# Mutations at the interface of a nanobody and a DUF2849 protein

The target was a DUF2849 domain-containing protein from a Rhodospirillaceae bacterium. Its site combined nonpolar loop residues with neighboring stretches of strand and helix.

Target sequence: MSIRTSRIPAENTAQAITANRLSDGSVIYLTAKDNWSERIEDCQSAPDPQAAKVLLHQAQRHAANGHVVGPYLFKIEHENGTPVALGRREIIRTRGPSVGTDLKRPI

Starting nanobody sequence: QVQLQESGGGLVQAGGSLRLSCAASGTISRINYMGWYRQAPGKERELVASIFGDSNINYADSVKGRFTISRDNAKNTVYLQMNSLKPEDTAVYYCAVATLRRGRPRSLNVYWGQGTQVTVSS

Computed backbone of the complex, before any changes:
Amino acid sequence: MSIRTSRIPAENTAQAITANRLSDGSVIYLTAKDNWSERIEDCQSAPDPQAAKVLLHQAQRHAANGHVVGPYLFKIEHENGTPVALGRREIIRTRGPSVGTDLKRPI
Amino acid sequence: QVQLQESGGGLVQAGGSLRLSCAASGTISRINYMGWYRQAPGKERELVASIFGDSNINYADSVKGRFTISRDNAKNTVYLQMNSLKPEDTAVYYCAVATLRRGRPRSLNVYWGQGTQVTVSS
Repeated sequence: MSIRTSRIPAENTAQAITANRLSDGSVIYLTAKDNWSERIEDCQSAPDPQAAKVLLHQAQRHAANGHVVGPYLFKIEHENGTPVALGRREIIRTRGPSVGTDLKRPI
Repeated sequence: QVQLQESGGGLVQAGGSLRLSCAASGTISRINYMGWYRQAPGKERELVASIFGDSNINYADSVKGRFTISRDNAKNTVYLQMNSLKPEDTAVYYCAVATLRRGRPRSLNVYWGQGTQVTVSS
């Protein structure tokens, strides 16, 4: 296939925005209230390519204001009405550090 | 371990200039973000200027045309050249640096400096 189309999730998938909070490096998700939550359940869903473009542009304004770093679109689906990440990397990212090996704090 | 050392603050007359520096030292992974923030008494900390990646520069509206952010990658240092200073620029200025973290996708380590006082007298 030599023609590329939009990367829109087709059937039962959608996209959402994640980034890192600059103040503490936390994984965060853009909400429908134009703010950020550490809970993926609060994310704004973009069901089609036009909605995804709007979300990304919105997130990029937050990055320009210096409160978040590295916003990007990632794939989600809805499980019993609740957004869940698609793909192993994004699933691991939603859980945060459960062991101290990848983020150490001085004690 | 990353330590940030700000320098270059001080007292200056309105219309004057200062240059702030922030040098990162220690065990430094790839720097993804460098920025300057400020906090005046009784106000929230606000972005002044930032560099994301290699060339994505942003300025607060209140400093556009007067302040210039730059970096020296060899020295892991970010600079803020502040010209045409106004009393409203009086604040503690903080350096922020974010580095890519190993072992966790798209995670950042974020470091803040201790702050340097800038006072602009009329």

Residues are numbered sequentially along each chain, not by an antibody convention. Every structure and binding effect described here was computed, and none was measured.

In the starting model, binder residues Tyr33, Tyr37, Phe52, Leu108, Val110 and Trp112 gathered around target Leu22 and Val69. The binder's third complementarity-determining loop (CDR3) also reached target Arg89, Glu90 and Arg93. Each mutant was made from, and compared with, the best design so far, called the reference.

## CDR2 and the middle of CDR3

The first mutation was phenylalanine 52 to tyrosine, in CDR2, where the ring lay against target Val69 and Gly70. It was predicted to be binding-neutral and was not kept. Tyr52 held the same contacts, although the binder shifted and its Arg106 lost a hydrogen bond to target Tyr72 and a salt bridge to Glu90.

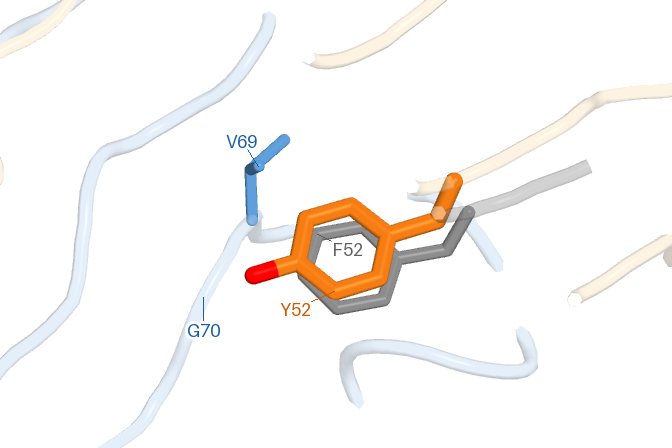
Phenylalanine 52 to tyrosine beside target Val69 and Gly70, with the old side chain gray, the new one orange and target residues blue. The close-ups each come from a single predicted structure, whose polar contacts are dashed; the text goes by what most predictions agree on, which may be fewer bonds.

Arginine 106 to phenylalanine replaced the CDR3 residue that bonded to target Tyr72 and Glu90, lay against the like-charged Arg89, and hydrogen-bonded through its backbone to Arg93. In the model this form performed on a par with the reference, which stood. The binder repositioned, with Phe106 against target Arg89, Ile92 and Arg93 and its backbone bonded to Asn20. Binder Leu47 and Leu108 gained backbone bonds to target Ala64 and Gly25, respectively, while binder Phe52 and Leu108 left target Val69. Gains and losses may have cancelled.

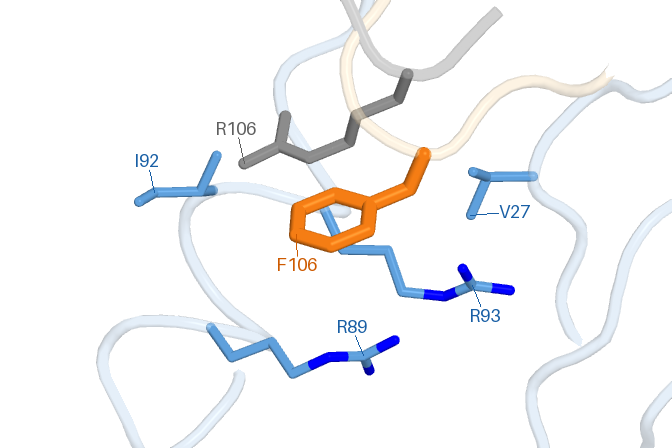
Arginine 106 to phenylalanine near target Val27, Arg89, Ile92 and Arg93, with the old binder overlaid on the new pose.

The next mutant combined asparagine 58 to isoleucine, arginine 106 to histidine and serine 107 to tyrosine. Unlike Arg106, Asn58 had no stable contact, and Ser107 only grazed target Asn20 and Arg93. By prediction, the set made the binder no better or worse at holding the target, and it was dropped. His106 behaved like Phe106 in a shifted pose, Ile58 brushed target Ala63, and Tyr107 covered target Ser26, Val27, Gly96 and Pro97. The added contact apparently brought no net benefit.

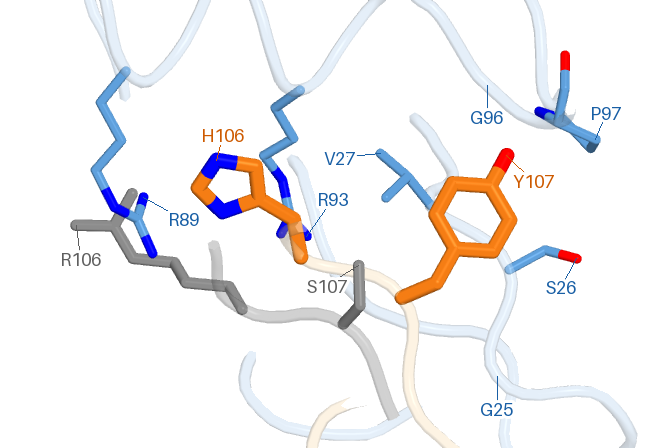
Arginine 106 to histidine and serine 107 to tyrosine, with target Ser26, Val27, Arg89, Arg93 and Pro97.

## Around target Leu22 and Val69

Tyrosine 33 to valine altered a CDR1 residue that rested on target Leu22 and Val69. The mutation was computed to disfavor complex formation and was discarded. The binder could not be placed reliably, possibly because valine was too short to span those residues.

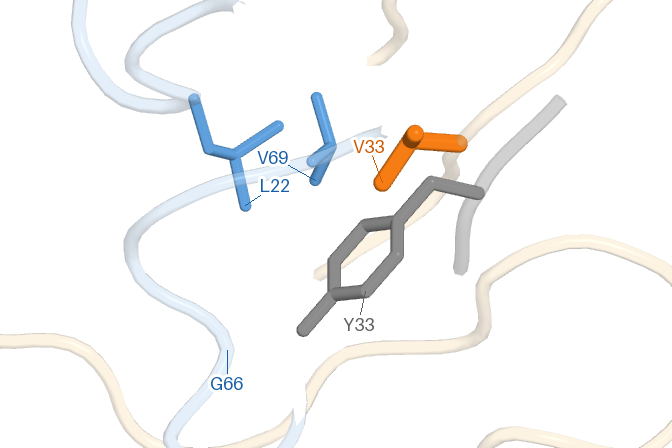
Tyrosine 33 to valine, with target Leu22, Gly66 and Val69.

Tyrosine 33 to isoleucine came with proline 105 to glutamate and asparagine 109 to leucine. Besides the Tyr33 contacts, Pro105 had leaned on target Arg89, and Asn109 had skimmed target Leu103. Predicted target engagement was reduced, so the reference remained. No dependable arrangement emerged. Losing the ring at position 33 was a plausible cause, but the mutations were not separated.

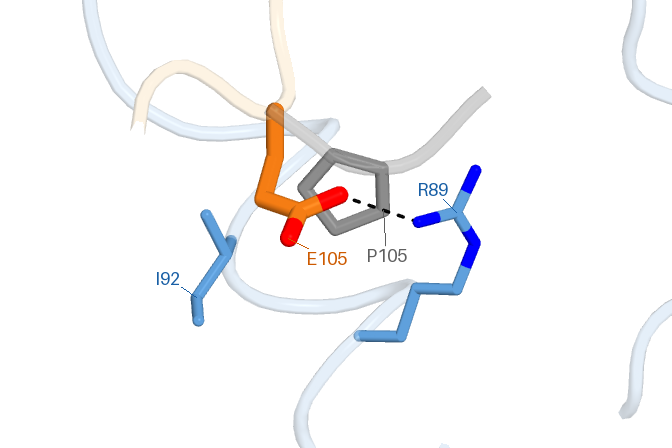
Proline 105 to glutamate, with target Arg89 and Ile92.

Phenylalanine 52 to isoleucine exchanged the ring on target Val69 and Gly70 for a branched chain. It was a predicted loss for binding and was not kept. The binding geometry became uncertain. Since tyrosine had been tolerated, a flat ring probably suited the backbone exposed at the target's glycine.

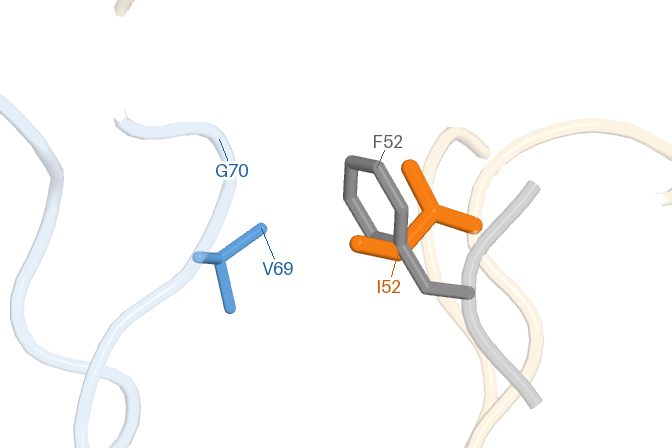
Phenylalanine 52 to isoleucine, with target Val69 and Gly70.

Leucine 108 to aspartate changed a CDR3 side chain that contacted target Asn20 and Val69. The modelled aspartate form performed worse than the reference and was set aside. Its contacts could not be assigned, but a short, charged group would likely lose nonpolar packing and be costly to withdraw from water.

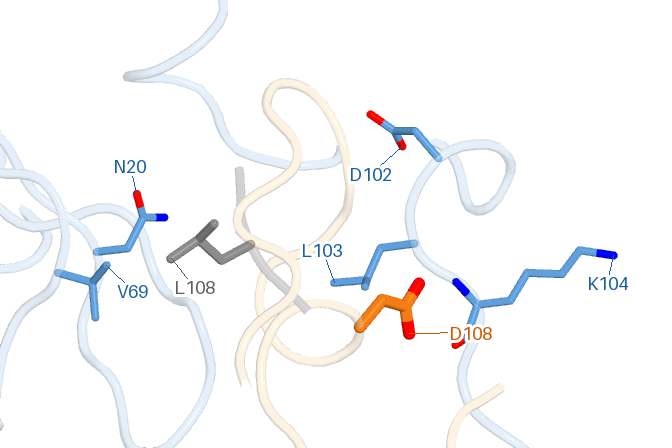
Leucine 108 to aspartate, overlaid on the earlier pose, with target Asn20, Val69 and Asp102.

Arginine 102 to valine, arginine 104 to lysine and leucine 108 to proline were made together. Binder Arg102 had no lasting contact, Arg104 met target Gly96, and Leu108 met target Asn20 and Val69. According to the prediction, the set made the binder worse at holding the target, and it was dropped. The complex was poorly defined. Proline may have distorted the loop, although its effect was not isolated.

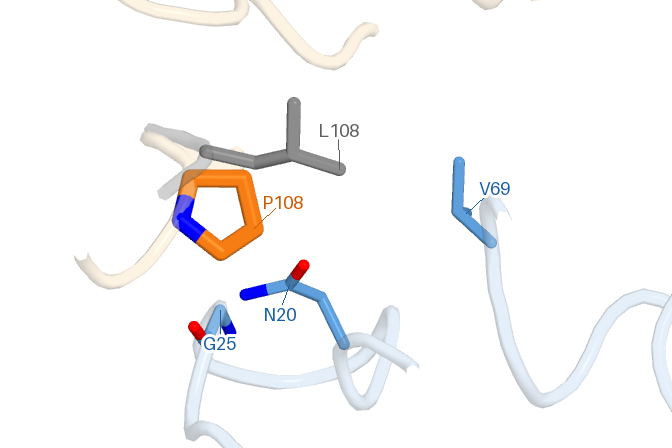
Leucine 108 to proline, overlaid on the earlier pose, with target Asn20, Gly25 and Val69.

Tyrosine 33 to arginine put a long, positive side chain where the ring had met target Leu22 and Val69. It was expected to disfavor complex formation, and the starting design stayed the reference. No trustworthy placement was found. Together with the valine and isoleucine mutants, this suggested that neither length nor nonpolar character alone could replace the ring.

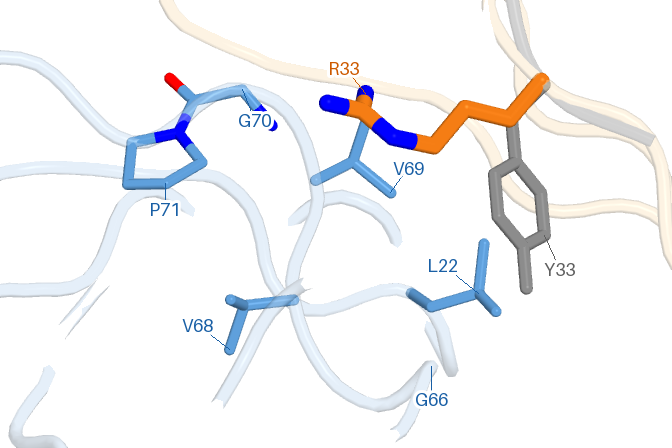
Tyrosine 33 to arginine, overlaid on the earlier pose, with target Leu22, Gly66, Val69 and Gly70.

## The middle and base of CDR3

Arginine 106 to glycine removed the side chain that had engaged target Tyr72, Arg89 and Glu90. It was a predicted gain for binding, and this mutant became the reference. The binder moved so that the Gly106 backbone hydrogen-bonded to target Asn20 and Arg93, and binder Leu108 traded its contact with target Val69 for a backbone bond to Gly25. Phenylalanine and histidine had also removed the arginine's charge and reached Asn20, so relief of repulsion seemed an insufficient explanation. Glycine's small size and flexibility may have let the backbone reach Asn20 without giving up its bond to Arg93.

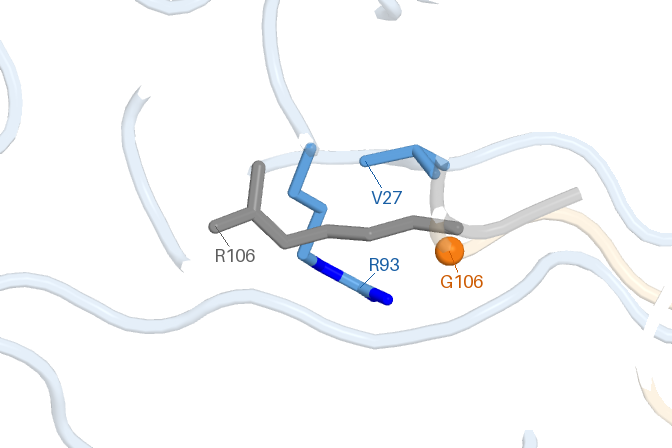
Arginine 106 to glycine near target Val27 and Arg93, with the old binder overlaid on the new pose.

Alanine 98 to leucine enlarged a residue at the base of CDR3 that had made no consistent target contact. The leucine form was predicted to perform far better than the reference and replaced it. Leu98 reached target Val69, binder Leu47 gained a backbone bond to target Ala64, and binder Val110 met target Asp24. The longer nonpolar chain probably restored the packing on Val69 that Leu108 had given up.

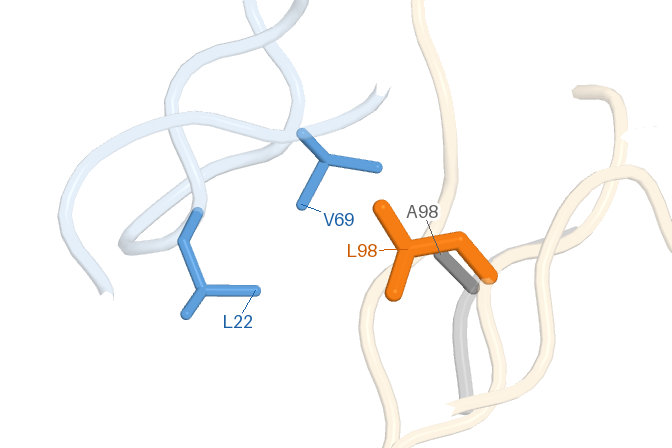
Alanine 98 to leucine, with target Leu22 and Val69.

## CDR2 and the length of CDR3

Phenylalanine 52 to tyrosine was tested on the reference carrying Leu98 and Gly106, in which the ring touched only target Gly70. The computed binder was no better or worse at holding the target, so Phe52 stayed. Tyr52 made the same contact, and its hydroxyl apparently added little.

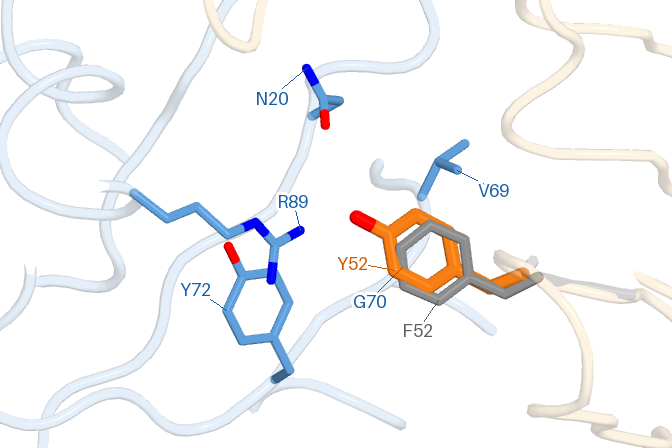
Phenylalanine 52 to tyrosine, with target Asn20, Val69, Gly70, Tyr72 and Arg89.

Leucine 98 to isoleucine, glycine 106 to serine and leucine 108 to histidine were then combined. Leu98 had contacted target Val69, Gly106 had bonded to target Asn20 and Arg93, and Leu108 had engaged target Asn20 and Gly25. The combination was predicted to disfavor complex formation strongly and was discarded. No reliable structure resulted. Altered branching, a less flexible backbone or a polar ring could each have contributed.

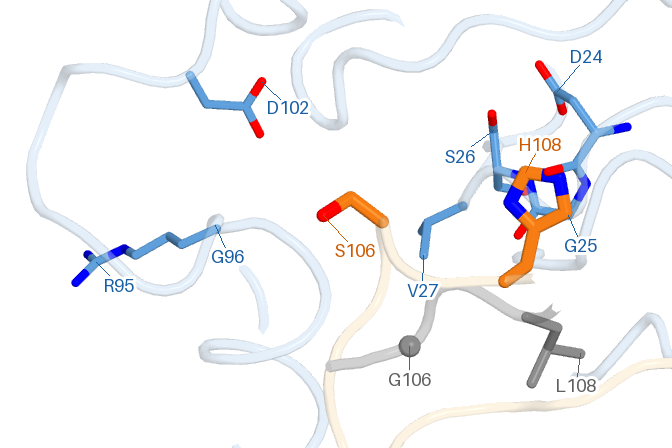
Leucine 108 to histidine and glycine 106 to serine, overlaid on the earlier pose, with target Asp24, Gly25, Ser26 and Val27.

Arginine 104 to tyrosine changed a residue that now only brushed target Pro97. Modelled target engagement was comparable to that of the reference, which was retained. Tyr104 settled against Pro97, as aromatic rings often do with proline, but this contact seemed to matter little.

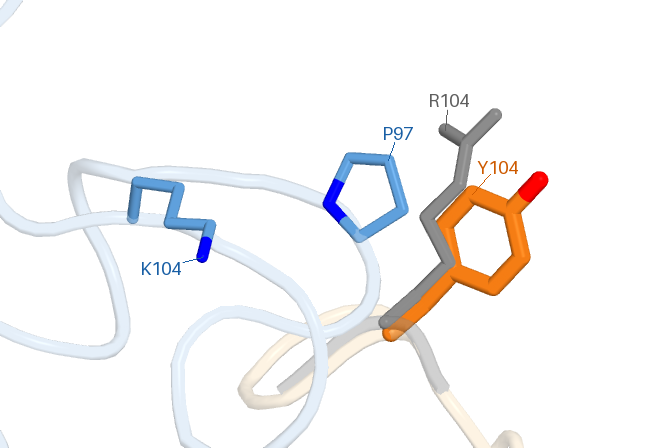
Arginine 104 to tyrosine, with target Pro97 and Lys104.

Serine 107 to threonine added a methyl group to a residue in light contact with target Asn20, Gly25, Ser26 and Val27. It was computed to be binding-neutral and was not carried forward. Thr107 made the same faint contacts, suggesting a minor role for this side chain.

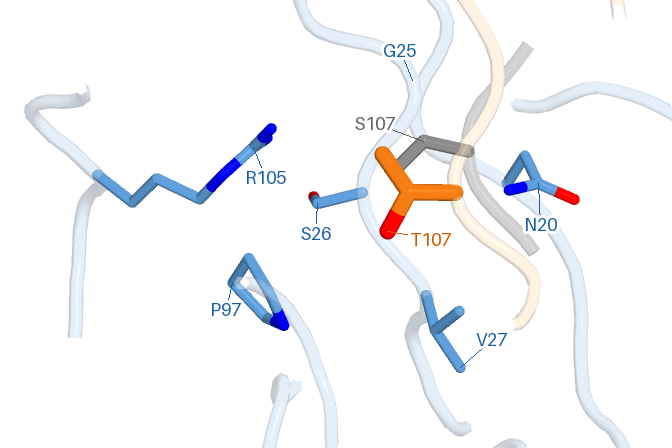
Serine 107 to threonine, with target Asn20, Gly25, Ser26 and Val27.

Valine 110 to tyrosine altered a residue seated against target Leu22 and Asp24. In the prediction, the tyrosine form performed far worse than the reference, and Val110 was kept. The mutant had no well-defined position on the target, perhaps because the ring could not fit the space that valine occupied.

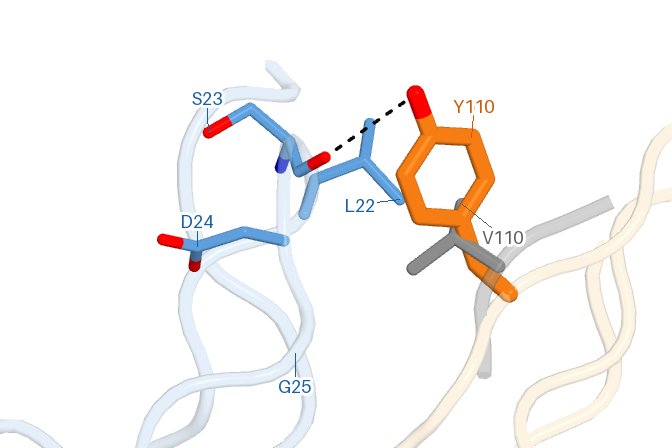
Valine 110 to tyrosine, with target Leu22, Ser23, Asp24 and Gly25.

Phenylalanine 52 to tyrosine, glycine 53 to serine and asparagine 58 to glutamate were combined in CDR2. Of the original residues, only Phe52 had steadily touched the target, at Gly70. According to the prediction, the set made the binder better at holding the target, and it was adopted. Tyr52 rested on Gly70 and now hydrogen-bonded to its backbone, while Ser53 and Glu58 made no persistent contact. Tyrosine alone had been neutral, so its companions may have helped orient it, but the contacts did not reveal their roles.

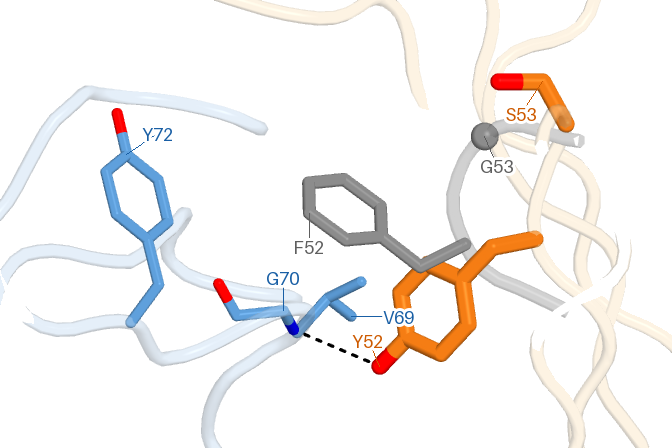
Phenylalanine 52 to tyrosine and glycine 53 to serine, with target Val69, Gly70 and Tyr72.

## The whole interface

The best design differed from the start by carrying Tyr52, Ser53, Glu58, Leu98 and Gly106. It was predicted to bind far better than the starting nanobody, and its interface was modelled with confidence.

Final nanobody sequence: QVQLQESGGGLVQAGGSLRLSCAASGTISRINYMGWYRQAPGKERELVASIYSDSNIEYADSVKGRFTISRDNAKNTVYLQMNSLKPEDTAVYYCAVLTLRRGRPGSLNVYWGQGTQVTVSS

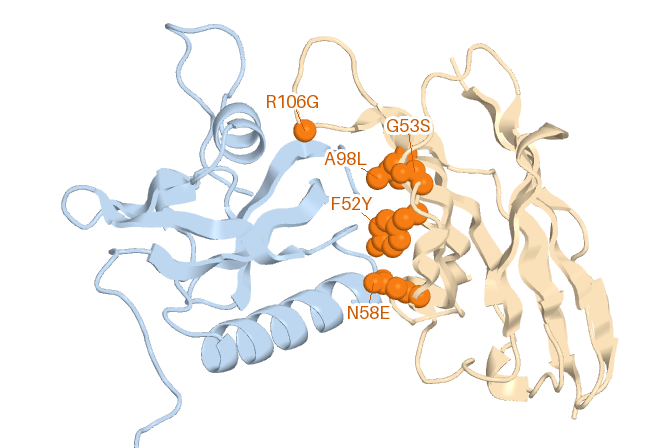
The final complex, with the target pale blue, the binder pale orange and the side chains that differ from the start as orange spheres.

The predictions favored nonpolar cover for target Val69, supplied by binder Tyr33 and Leu98, and for target Leu22, supplied by binder Tyr37, Trp112 and a compact Val110. They also favored hydrogen bonds from the binder's backbone: Gly106 to target Asn20 and Arg93, Leu108 to target Gly25, and Leu47 to target Ala64. Position 52 called for an aromatic ring over target Gly70, and did best as tyrosine accompanied by Ser53 and Glu58. Binder positions 104 and 107 tolerated some change, while framework residues Tyr37, Leu47 and Trp112 were never varied.

The predictions argued against replacing the rings at binder positions 33 and 52 with nonaromatic side chains, putting a negative charge at 108, or placing a bulky ring at 110. Overall they favored a binder that fitted nonpolar side chains closely to the target's loops and kept position 106 small enough for its backbone to make the hydrogen bonds.